The starting design is a 65-residue helical minibinder against a peptidylprolyl isomerase from Halieaceae. Its long first helix lies across the target, and its C-terminal tail reaches in among aromatic side chains. All structures and binding outcomes here are computed predictions, not measurements.

Target sequence: MAYLDVETELGAFCVLLLTDAAPITCNYFASLAKNNAFSDGSIFRIVSTNKHGEVEANPINVVQIGTHAAMAEQRSQVEHEHTGLTALQHDRWTVSAARFEPGELYGSFFVCLQREPALDFGGSRHADGKGFAAFGRVIDGHSVIQKAYVRAETDPCLTTRIAVSNIAYRE

Starting binder: MKLTLDEIDELRKEIERKDGKEIRKEYLKYLKEGDKESYKKFLEFARKKFKNNEVAFKIVKEMFI

In silico complex, binder last:
Amino acid sequence: MAYLDVETELGAFCVLLLTDAAPITCNYFASLAKNNAFSDGSIFRIVSTNKHGEVEANPINVVQIGTHAAMAEQRSQVEHEHTGLTALQHDRWTVSAARFEPGELYGSFFVCLQREPALDFGGSRHADGKGFAAFGRVIDGHSVIQKAYVRAETDPCLTTRIAVSNIAYRE
Amino acid sequence: MKLTLDEIDELRKEIERKDGKEIRKEYLKYLKEGDKESYKKFLEFARKKFKNNEVAFKIVKEMFI
């Protein structure tokens, strides 16, 4: 089985890579970790229904991780392994790929704090209805994610980013 | 300020369809630099683009994952 070990200033958490279900998406993030593309990472964006108020028709609750270099320079078009294809769901602790167009990954992933049907295939969070490529699950360090989530602001992009010093691939 | 959730969702879809590529291009400038000044420039772009439309401005801040 394959994992990503994520070290943050709030502590560490571990992502189980669901490689059998989403092999292409898992390989994309595993390759980033192996190439040290996350060496200057952060939790930089938190989307929270408790902070957004009434303007979002499709609210979600997620903690998003990325690095500036990976997000700008490690963009790649891959096959879009949406939840209708993989039979995964965006449940609490599901780890999923941030994207622009379907399959257009930009070196960033997010953790769901609850069941988020709007992120599944056919869901309305993205206007194209194609959903997001779930590829992992947090299996340890849930308290670290919860500590990060408490720092949510009214603007999804954090004023002070939470440092992520390392993301390591482990088999 | 009294749009229904359905009207907010339709506005979001219209923004994505009409302006999504331009907004994405400006957001990528922020992602590359990653500092407070580059984010401020993104917000200034969004404010000018959607002048006097607070709902659209808030939608733009939330539209990327």
């Amino acid at each position: 089985m394959a994992y990503l070990d994520v070290e943050t200033e709030l502590g560490a958490f571990c992502v189980l890579l669901l490689t059998d279900a989403a092999p292409i998406t898992c390989n994309y993030f595993a390759s980033l970790a192996k190439n040290n593309a996350f060496s200057d990472g952060s939790i930089f964006r938190i989307v929270s229904t408790n902070k957004h108020g009434e303007v979002e028709a499709n609210p979600i609750n997620v903690v998003q991780i990325g690095t500036h270099a990976a997000m700008a320079e490690q963009r790649s078009q891959v096959e879009h392994e949406h939840t209708g294809l993989t039979a995964l769901q965006h449940d609490r602790w599901t780890v999923s790929a941030a994207r622009f167009e379907p399959g257009e990954l930009y070196g960033s992933f997010f953790v769901c704090l609850q069941r988020e049907p709007a992120l599944d295939f056919g869901g309305s969070r993205h206007a194209d209805g194609k959903g997001f490529a779930a590829f992992g699950r947090v299996i340890d360090g849930h308290s670290v994610i919860q500590k990060a989530y408490v720092r949510a602001e009214t603007d999804p992009c954090l004023t002070t980013r939470i440092a992520v010093s390392n993301i390591a691939y482990r088999e | 300020m009294k749009l229904t959730l359905d009207e907010i969702d339709e506005l979001r879809k219209e923004i994505e369809r009409k302006d999504g590529k331009e907004i994405r291009k400006e957001y990528l400038k922020y992602l590359k630099e990653g500092d407070k000044e580059s984010y401020k420039k993104f917000l200034e772009f969004a404010r000018k683009k959607f002048k006097n439309n607070e709902v659209a401005f808030k939608i733009v801040k939330e539209m990327f994952i």

Binder residues Arg24, Tyr27, Leu28 and Phe64 surround target Phe100, while the binder's Ile65 sits against target Phe110 and Phe132. Each mutant alters the current lead, the best binder design so far.

## Mutant 1

L31N, G34S and I65V alter a leucine touching target Phe44, Met71 and Tyr106, a glycine backbone-bonded to target Arg161, and the terminal isoleucine. Is the predicted grip weaker or stronger?

Far weaker, and the binder cannot be placed reliably. Polar asparagine probably suits that hydrophobic patch poorly, but no substitution is isolated.

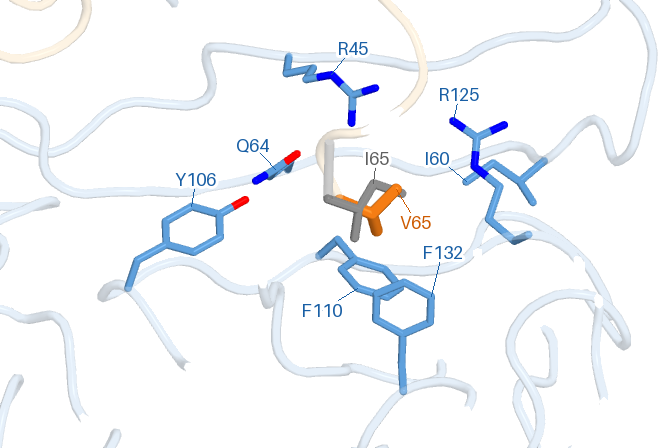
I65V near target Tyr106, Phe110 and Phe132, with the old side chain gray, the new one orange and target residues blue. These views use one predicted model apiece and draw its polar contacts as dashes; some don't hold up in repeat predictions, and the text doesn't count them.

## Mutant 2

E16P and Y27D replace residues touching target Ala127 and Phe100, respectively. Is this predicted to be a poorer binder than the current lead?

Yes, much poorer, with no dependable placement. Proline may disrupt the first helix, and aspartate puts charge where an aromatic contact was; either could be responsible.

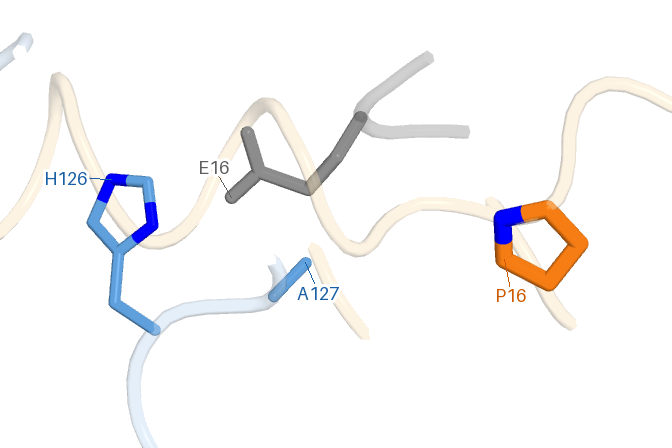
E16P, overlaid on the earlier pose, near target His126 and Ala127.

## Mutant 3

Binder Lys32 touches target Ala72, while binder Phe64 meets target Phe100 and hydrogen-bonds through its backbone to target Arg45. Is modelled binding preserved, improved or reduced following K32I and F64Y?

Reduced. Both new side chains keep their packing partners, but that Arg45 bond disappears, as does one from binder Tyr30 to target Arg161. The added hydroxyl may shift the tail.

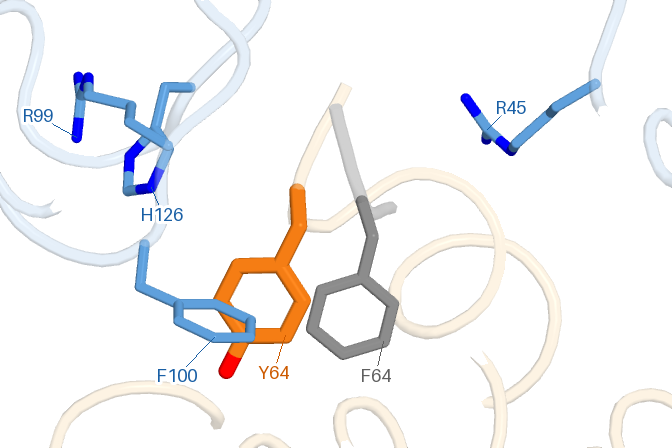
F64Y beside target Arg45, Arg99 and Phe100.

## Mutant 4

F64Y now comes alone, at the same site by target Phe100 and Arg45. True or false: predicted binding falls below the current lead's.

True, by a wide margin. The Arg45 bond goes again, along with several first-helix contacts. The hydroxyl is the only difference, suggesting that this site accommodates a plain ring better.

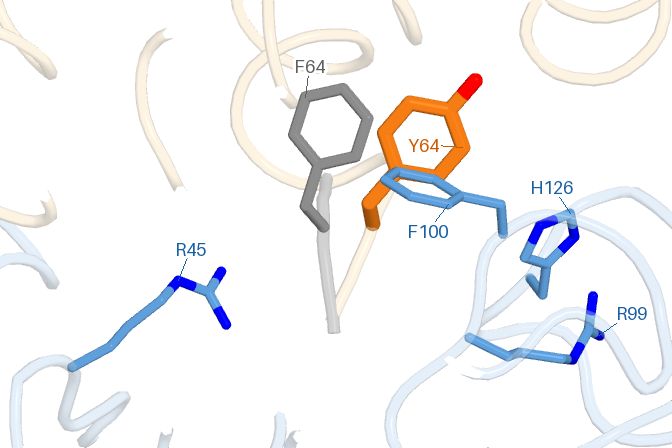
F64Y among target Arg45, Phe100 and His126.

## Mutant 5

L28V shortens a side chain lying against target Arg75 and Phe100. Does it loosen or tighten the modelled grip?

Neither; the grip is essentially unchanged, and the current lead stays. Valine still reaches Phe100, which appears to be enough.

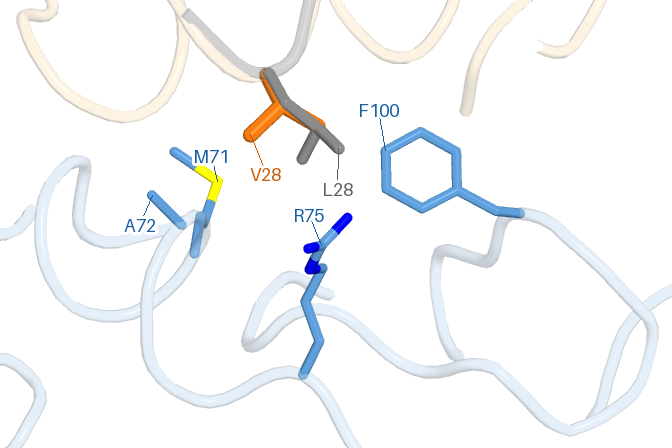
L28V near target Arg75 and Phe100.

## Mutant 6

L28W enlarges that same leucine, K58F replaces a lysine touching target Val55, and E62D shortens a glutamate contacting target Arg45, His52, Arg125 and Pro156. Should we expect a poorer binder?

Yes, a far poorer one is predicted. Tryptophan adds contacts with target Met71, Ala72 and Tyr106, but aspartate leaves His52 and Pro156, and the first helix loses contacts near its start. The extra bulk may displace the binder, though any of the substitutions could contribute.

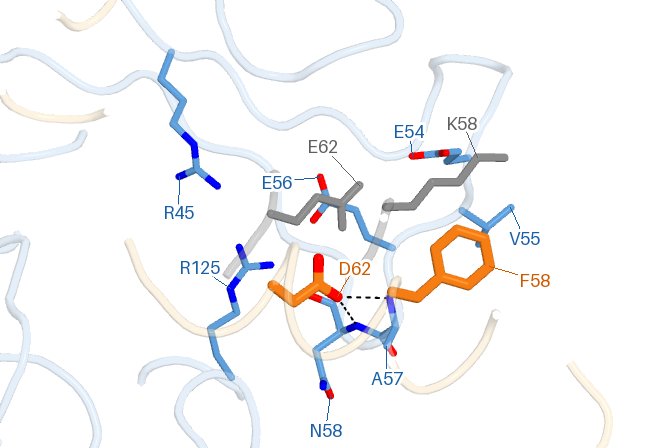
E62D and K58F near target Glu54, Val55, Glu56 and Arg125.

## Mutant 7

Binder Arg24 pairs with target Glu104 and, like binder Tyr27, touches target Phe100; binder Lys58 meets target Val55. Do R24W, Y27K and K58W preserve, improve or reduce computed binding?

They reduce it greatly, leaving the binder's position uncertain. Losing a salt bridge while placing lysine against Phe100 is a plausible cause.

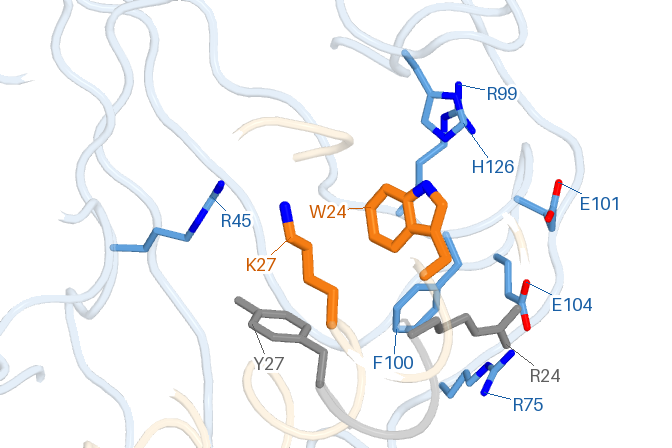
R24W and Y27K around target Arg75, Phe100 and Glu104.

## Mutant 8

R12A removes a side chain bonded to the backbone of target Ser124 and Arg125, Y30T removes a ring contacting target Cys157 and Arg161, and E62D shortens the glutamate by target Pro156. True or false: modelled binding declines.

True, and steeply, with no trustworthy bound arrangement. Trimming several separate attachment points may be too much at once.

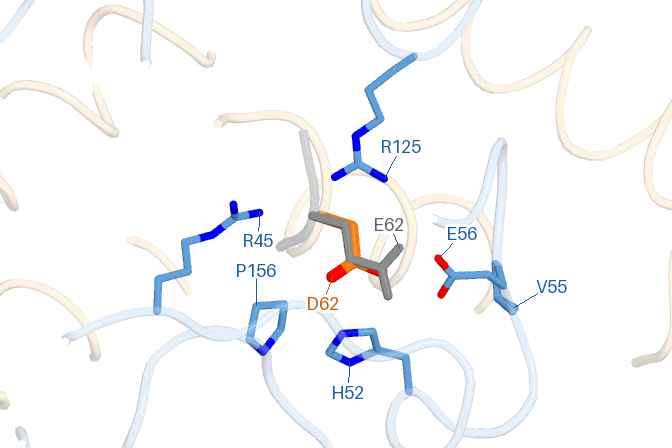
E62D near target His52, Glu56, Arg125 and Pro156.

## Mutant 9

E16Y, R24E and E33T change residues that respectively touch target Ala127, pair with target Glu104 and graze target His68. Do they weaken or strengthen the predicted grip?

They strengthen it, and all three enter the current lead. Binder Tyr16 hydrogen-bonds to target Glu101 and rests against target His126 and Ala127. Binder Glu24 and Lys21 form salt bridges with target Arg75 and Glu101, respectively. These gains seem to outweigh placing Glu24 near the target's acidic Glu101 and Glu104.

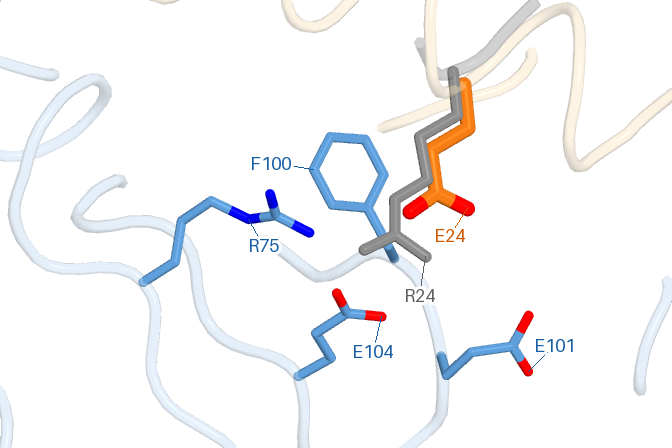
R24E among target Arg75, Phe100, Glu101 and Glu104.

## Mutant 10

M63L replaces a tail methionine that only brushes target Arg45. Is this mutant computed to be a poorer binder?

No, an equivalent one, and it is not adopted. Leucine has no lasting target contact, so there was apparently little to lose in this design.

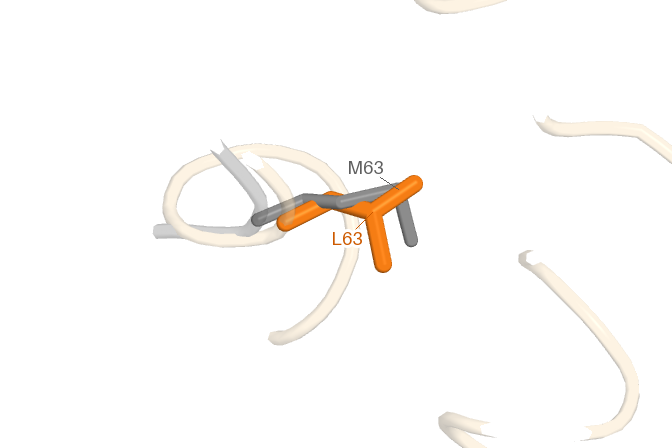
M63L, with no target residue close enough to show.

## Mutant 11

G34K adds a side chain to the loop glycine whose backbone bonds to target Arg161. Is predicted binding preserved, improved or reduced?

Improved, making this the current lead. Lysine lies along target Phe44, Gly66 and His68 and hydrogen-bonds to the backbone of target Thr67, probably filling space that glycine leaves empty. Binder Thr33 takes over the Arg161 bond and binder Lys36 engages target Glu153 and Cys157, although some contacts elsewhere lapse.

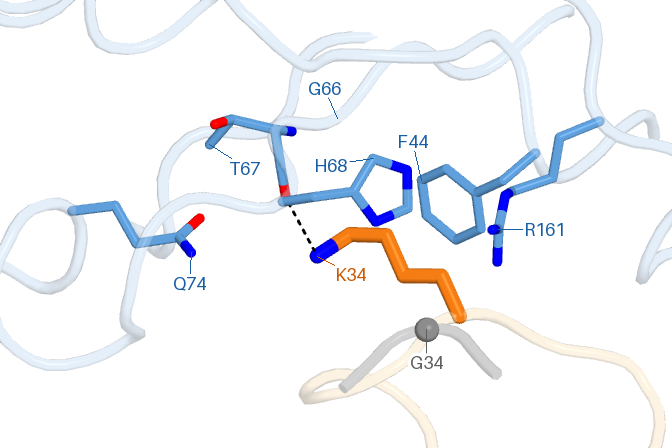
G34K beside target Phe44, Gly66, Thr67 and His68.

## Mutant 12

Binder Tyr27 now bonds to target Arg45 and touches target Phe100, while binder Met63 skims target Arg125. True or false: Y27W with M63L lowers predicted binding.

False; it is about the same, and neither is kept. Tryptophan leans on Arg45, perhaps offsetting the lost hydrogen bond and Phe100 contact. Leucine makes no persistent contact.

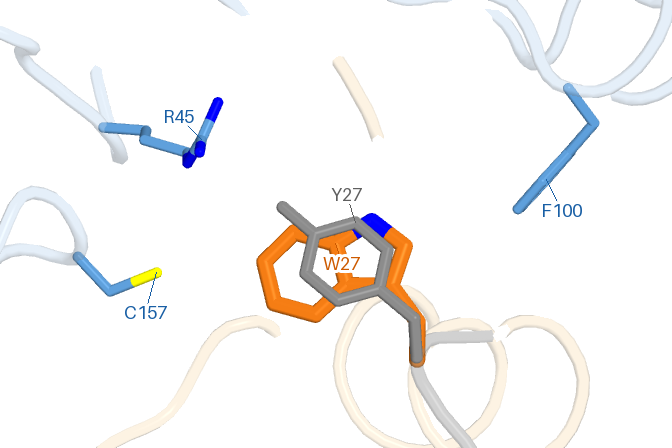
Y27W near target Arg45, Phe100 and Cys157.

## Mutant 13

M63L returns alone, replacing the methionine that skims target Arg125 in the Lys34-bearing binder. Is the modelled grip weakened or strengthened?

Greatly weakened. Binder Tyr27 loses its bond to target Arg45, and binder Lys36 its links to target Glu153 and Cys157, while other contacts form. Leucine itself still has no stable partner, and the contacts do not readily explain why a previously tolerated substitution costs so much here.

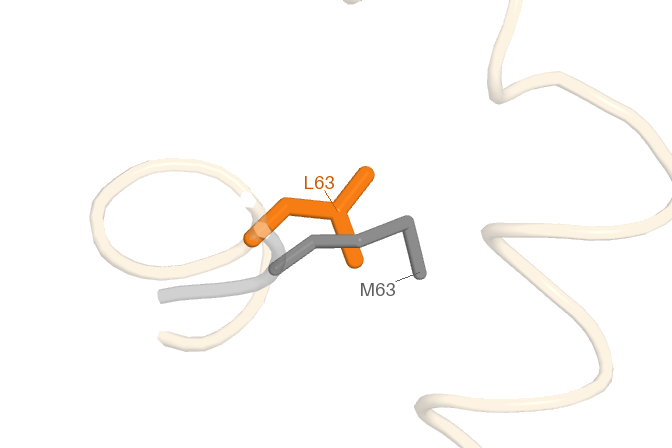
M63L in the binder's tail, with no target residue within drawing range.

## Mutant 14

M63A trims that methionine. I65R replaces an isoleucine nestled among target Ile60, Ala98, Phe110, Arg125 and Phe132 and backbone-bonded to target Arg99 and Tyr106. Is the predicted result a poorer binder?

Yes, far poorer, with no reliable fit to the target. A long, charged arginine in a largely hydrophobic pocket is the likely problem, though M63A may contribute.

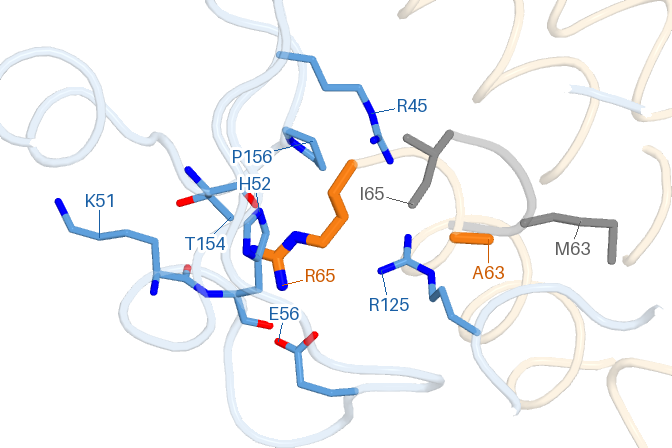
I65R and M63A, overlaid on the earlier pose, near target Arg45, His52, Glu56 and Arg125.

## Mutant 15

Binder Tyr30 lies against target Phe44 and Cys157, and binder Glu62 bonds through its backbone to target Arg125. Following Y30L and E62R, is computed binding preserved, improved or reduced?

Sharply reduced. Arginine gains a salt bridge with target Glu56, but leucine scarcely reaches the target, and binder Lys34 also leaves Phe44. Lost packing there may outweigh the new charge pair.

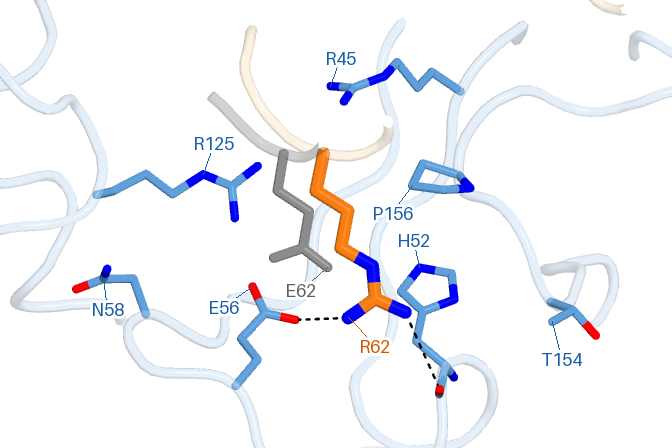
E62R near target His52, Glu56, Arg125 and Pro156.

## Mutant 16

L5R changes a leucine with no regular partner, R12A an arginine contacting target Ser124 and Ala127, and Y27W the tyrosine by target Arg45 and Phe100. True or false: this mutant is expected to bind less well.

False; it is predicted to bind about as well, so the current lead stands. Binder Arg5 bonds to the backbone of target Ala57 and tryptophan again meets Arg45, possibly compensating for what alanine gives up.

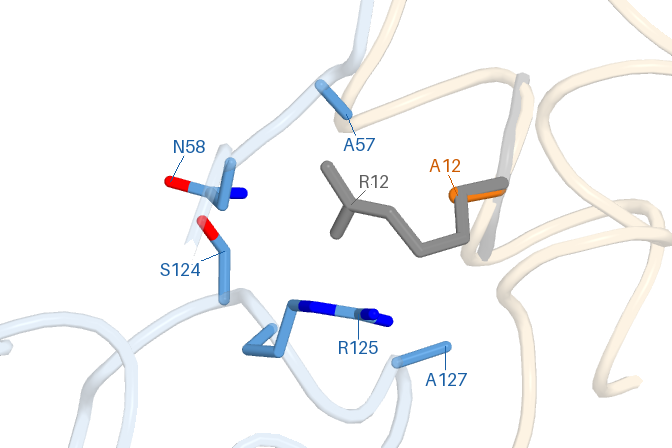
R12A near target Ser124, Arg125 and Ala127.

## Mutant 17

D9N neutralizes an aspartate in faint contact with target Ser124, and L28V shortens the leucine now touching target Met71 and Phe100. Does the predicted grip slacken or tighten?

It tightens, and both join the current lead. Asparagine hydrogen-bonds to Ser124, valine retains Phe100, and binder Glu62 settles against target Ala57 and Arg125. The earlier neutral result for L28V points toward D9N, but it comes from a different background, so the credit remains shared.

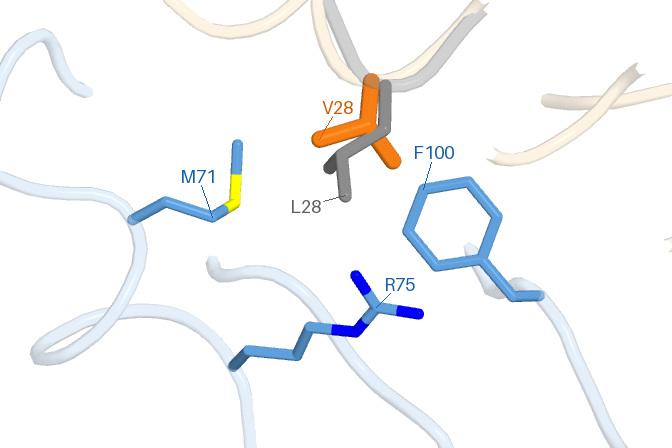
L28V beside target Met71, Arg75 and Phe100.

## Mutant 18

E24I replaces the glutamate that pairs with target Arg75, touches target Phe100 and lies near target Glu101 and Glu104. Is this modelled as a poorer binder?

Yes, a poorer one. Isoleucine keeps Phe100 and removes the like-charge crowding, but forfeits the salt bridge, suggesting that the pairing is worth more than the repulsion costs.

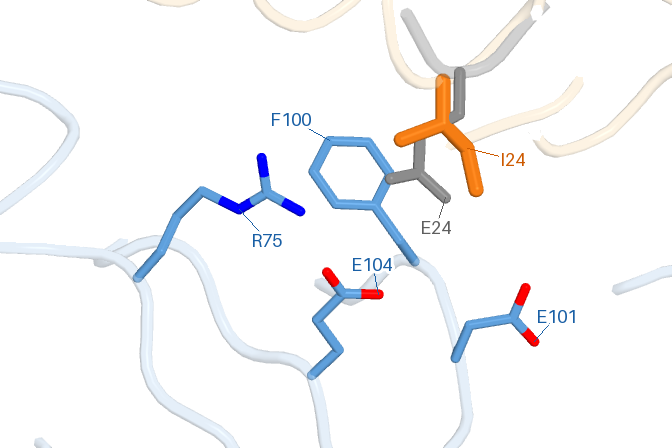
E24I among target Arg75, Phe100, Glu101 and Glu104.

## Mutant 19

K32M changes a lysine with no consistent partner, K34A shortens the lysine along target Phe44, Gly66, Thr67 and His68, and I65V trims the isoleucine by target Phe110 and Phe132. Is predicted binding preserved, improved or reduced?

Reduced, so none is kept. Methionine only grazes His68 and valine retains the pocket contacts, but alanine loses Gly66 and the Thr67 bond. That shorter reach is a plausible, though unisolated, cause.

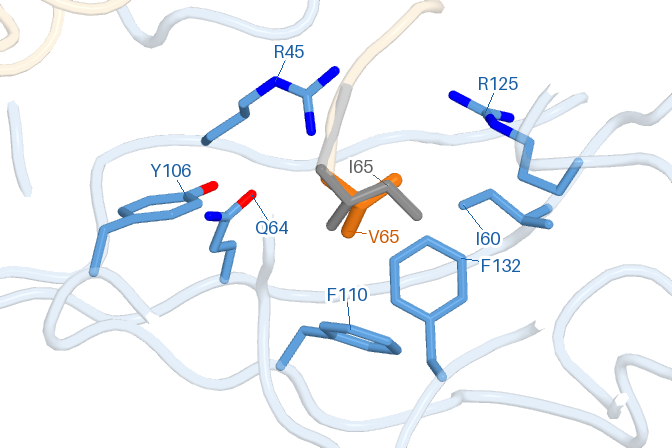
I65V near target Tyr106, Phe110, Arg125 and Phe132.

## The design and its target

The best design is mutant 17, which carries D9N, E16Y, R24E, L28V, E33T and G34K and is predicted to bind far better than the start.

Final binder: MKLTLDEINELRKEIYRKDGKEIEKEYVKYLKTKDKESYKKFLEFARKKFKNNEVAFKIVKEMFI

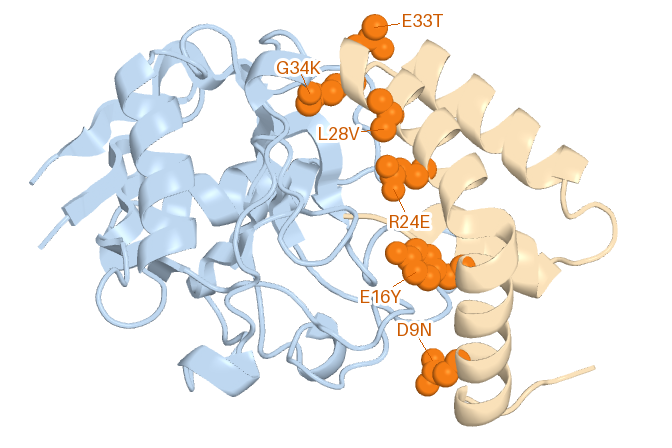
The final complex, with the target pale blue, the binder pale orange and side chains that differ from the start as orange spheres.

The predictions favor a hydrophobic center: binder Ile65 against target Phe110 and Phe132, with its backbone bonded to target Arg99 and Tyr106; binder Phe64, Leu31 and a modest aliphatic residue at position 28 around target Phe100; and binder Tyr30 against target Phe44 and Cys157.

Around that center, they favor side chains that reach polar partners. The clearest cases are binder Lys34, extending to the backbone of target Thr67, and binder Glu24, pairing with target Arg75. Binder Tyr16 and Asn9, bonded to target Glu101 and Ser124, have support only in combination with other substitutions.

They disfavor tyrosine at binder position 64 and isoleucine at 24. Less certainly, they argue against proline in the first helix, charge at 27 or 65, asparagine at 31, and smaller residues at 30 or 34. Binder Met63 is safest retained: despite making little contact, it tolerates leucine in some sequences and not in another.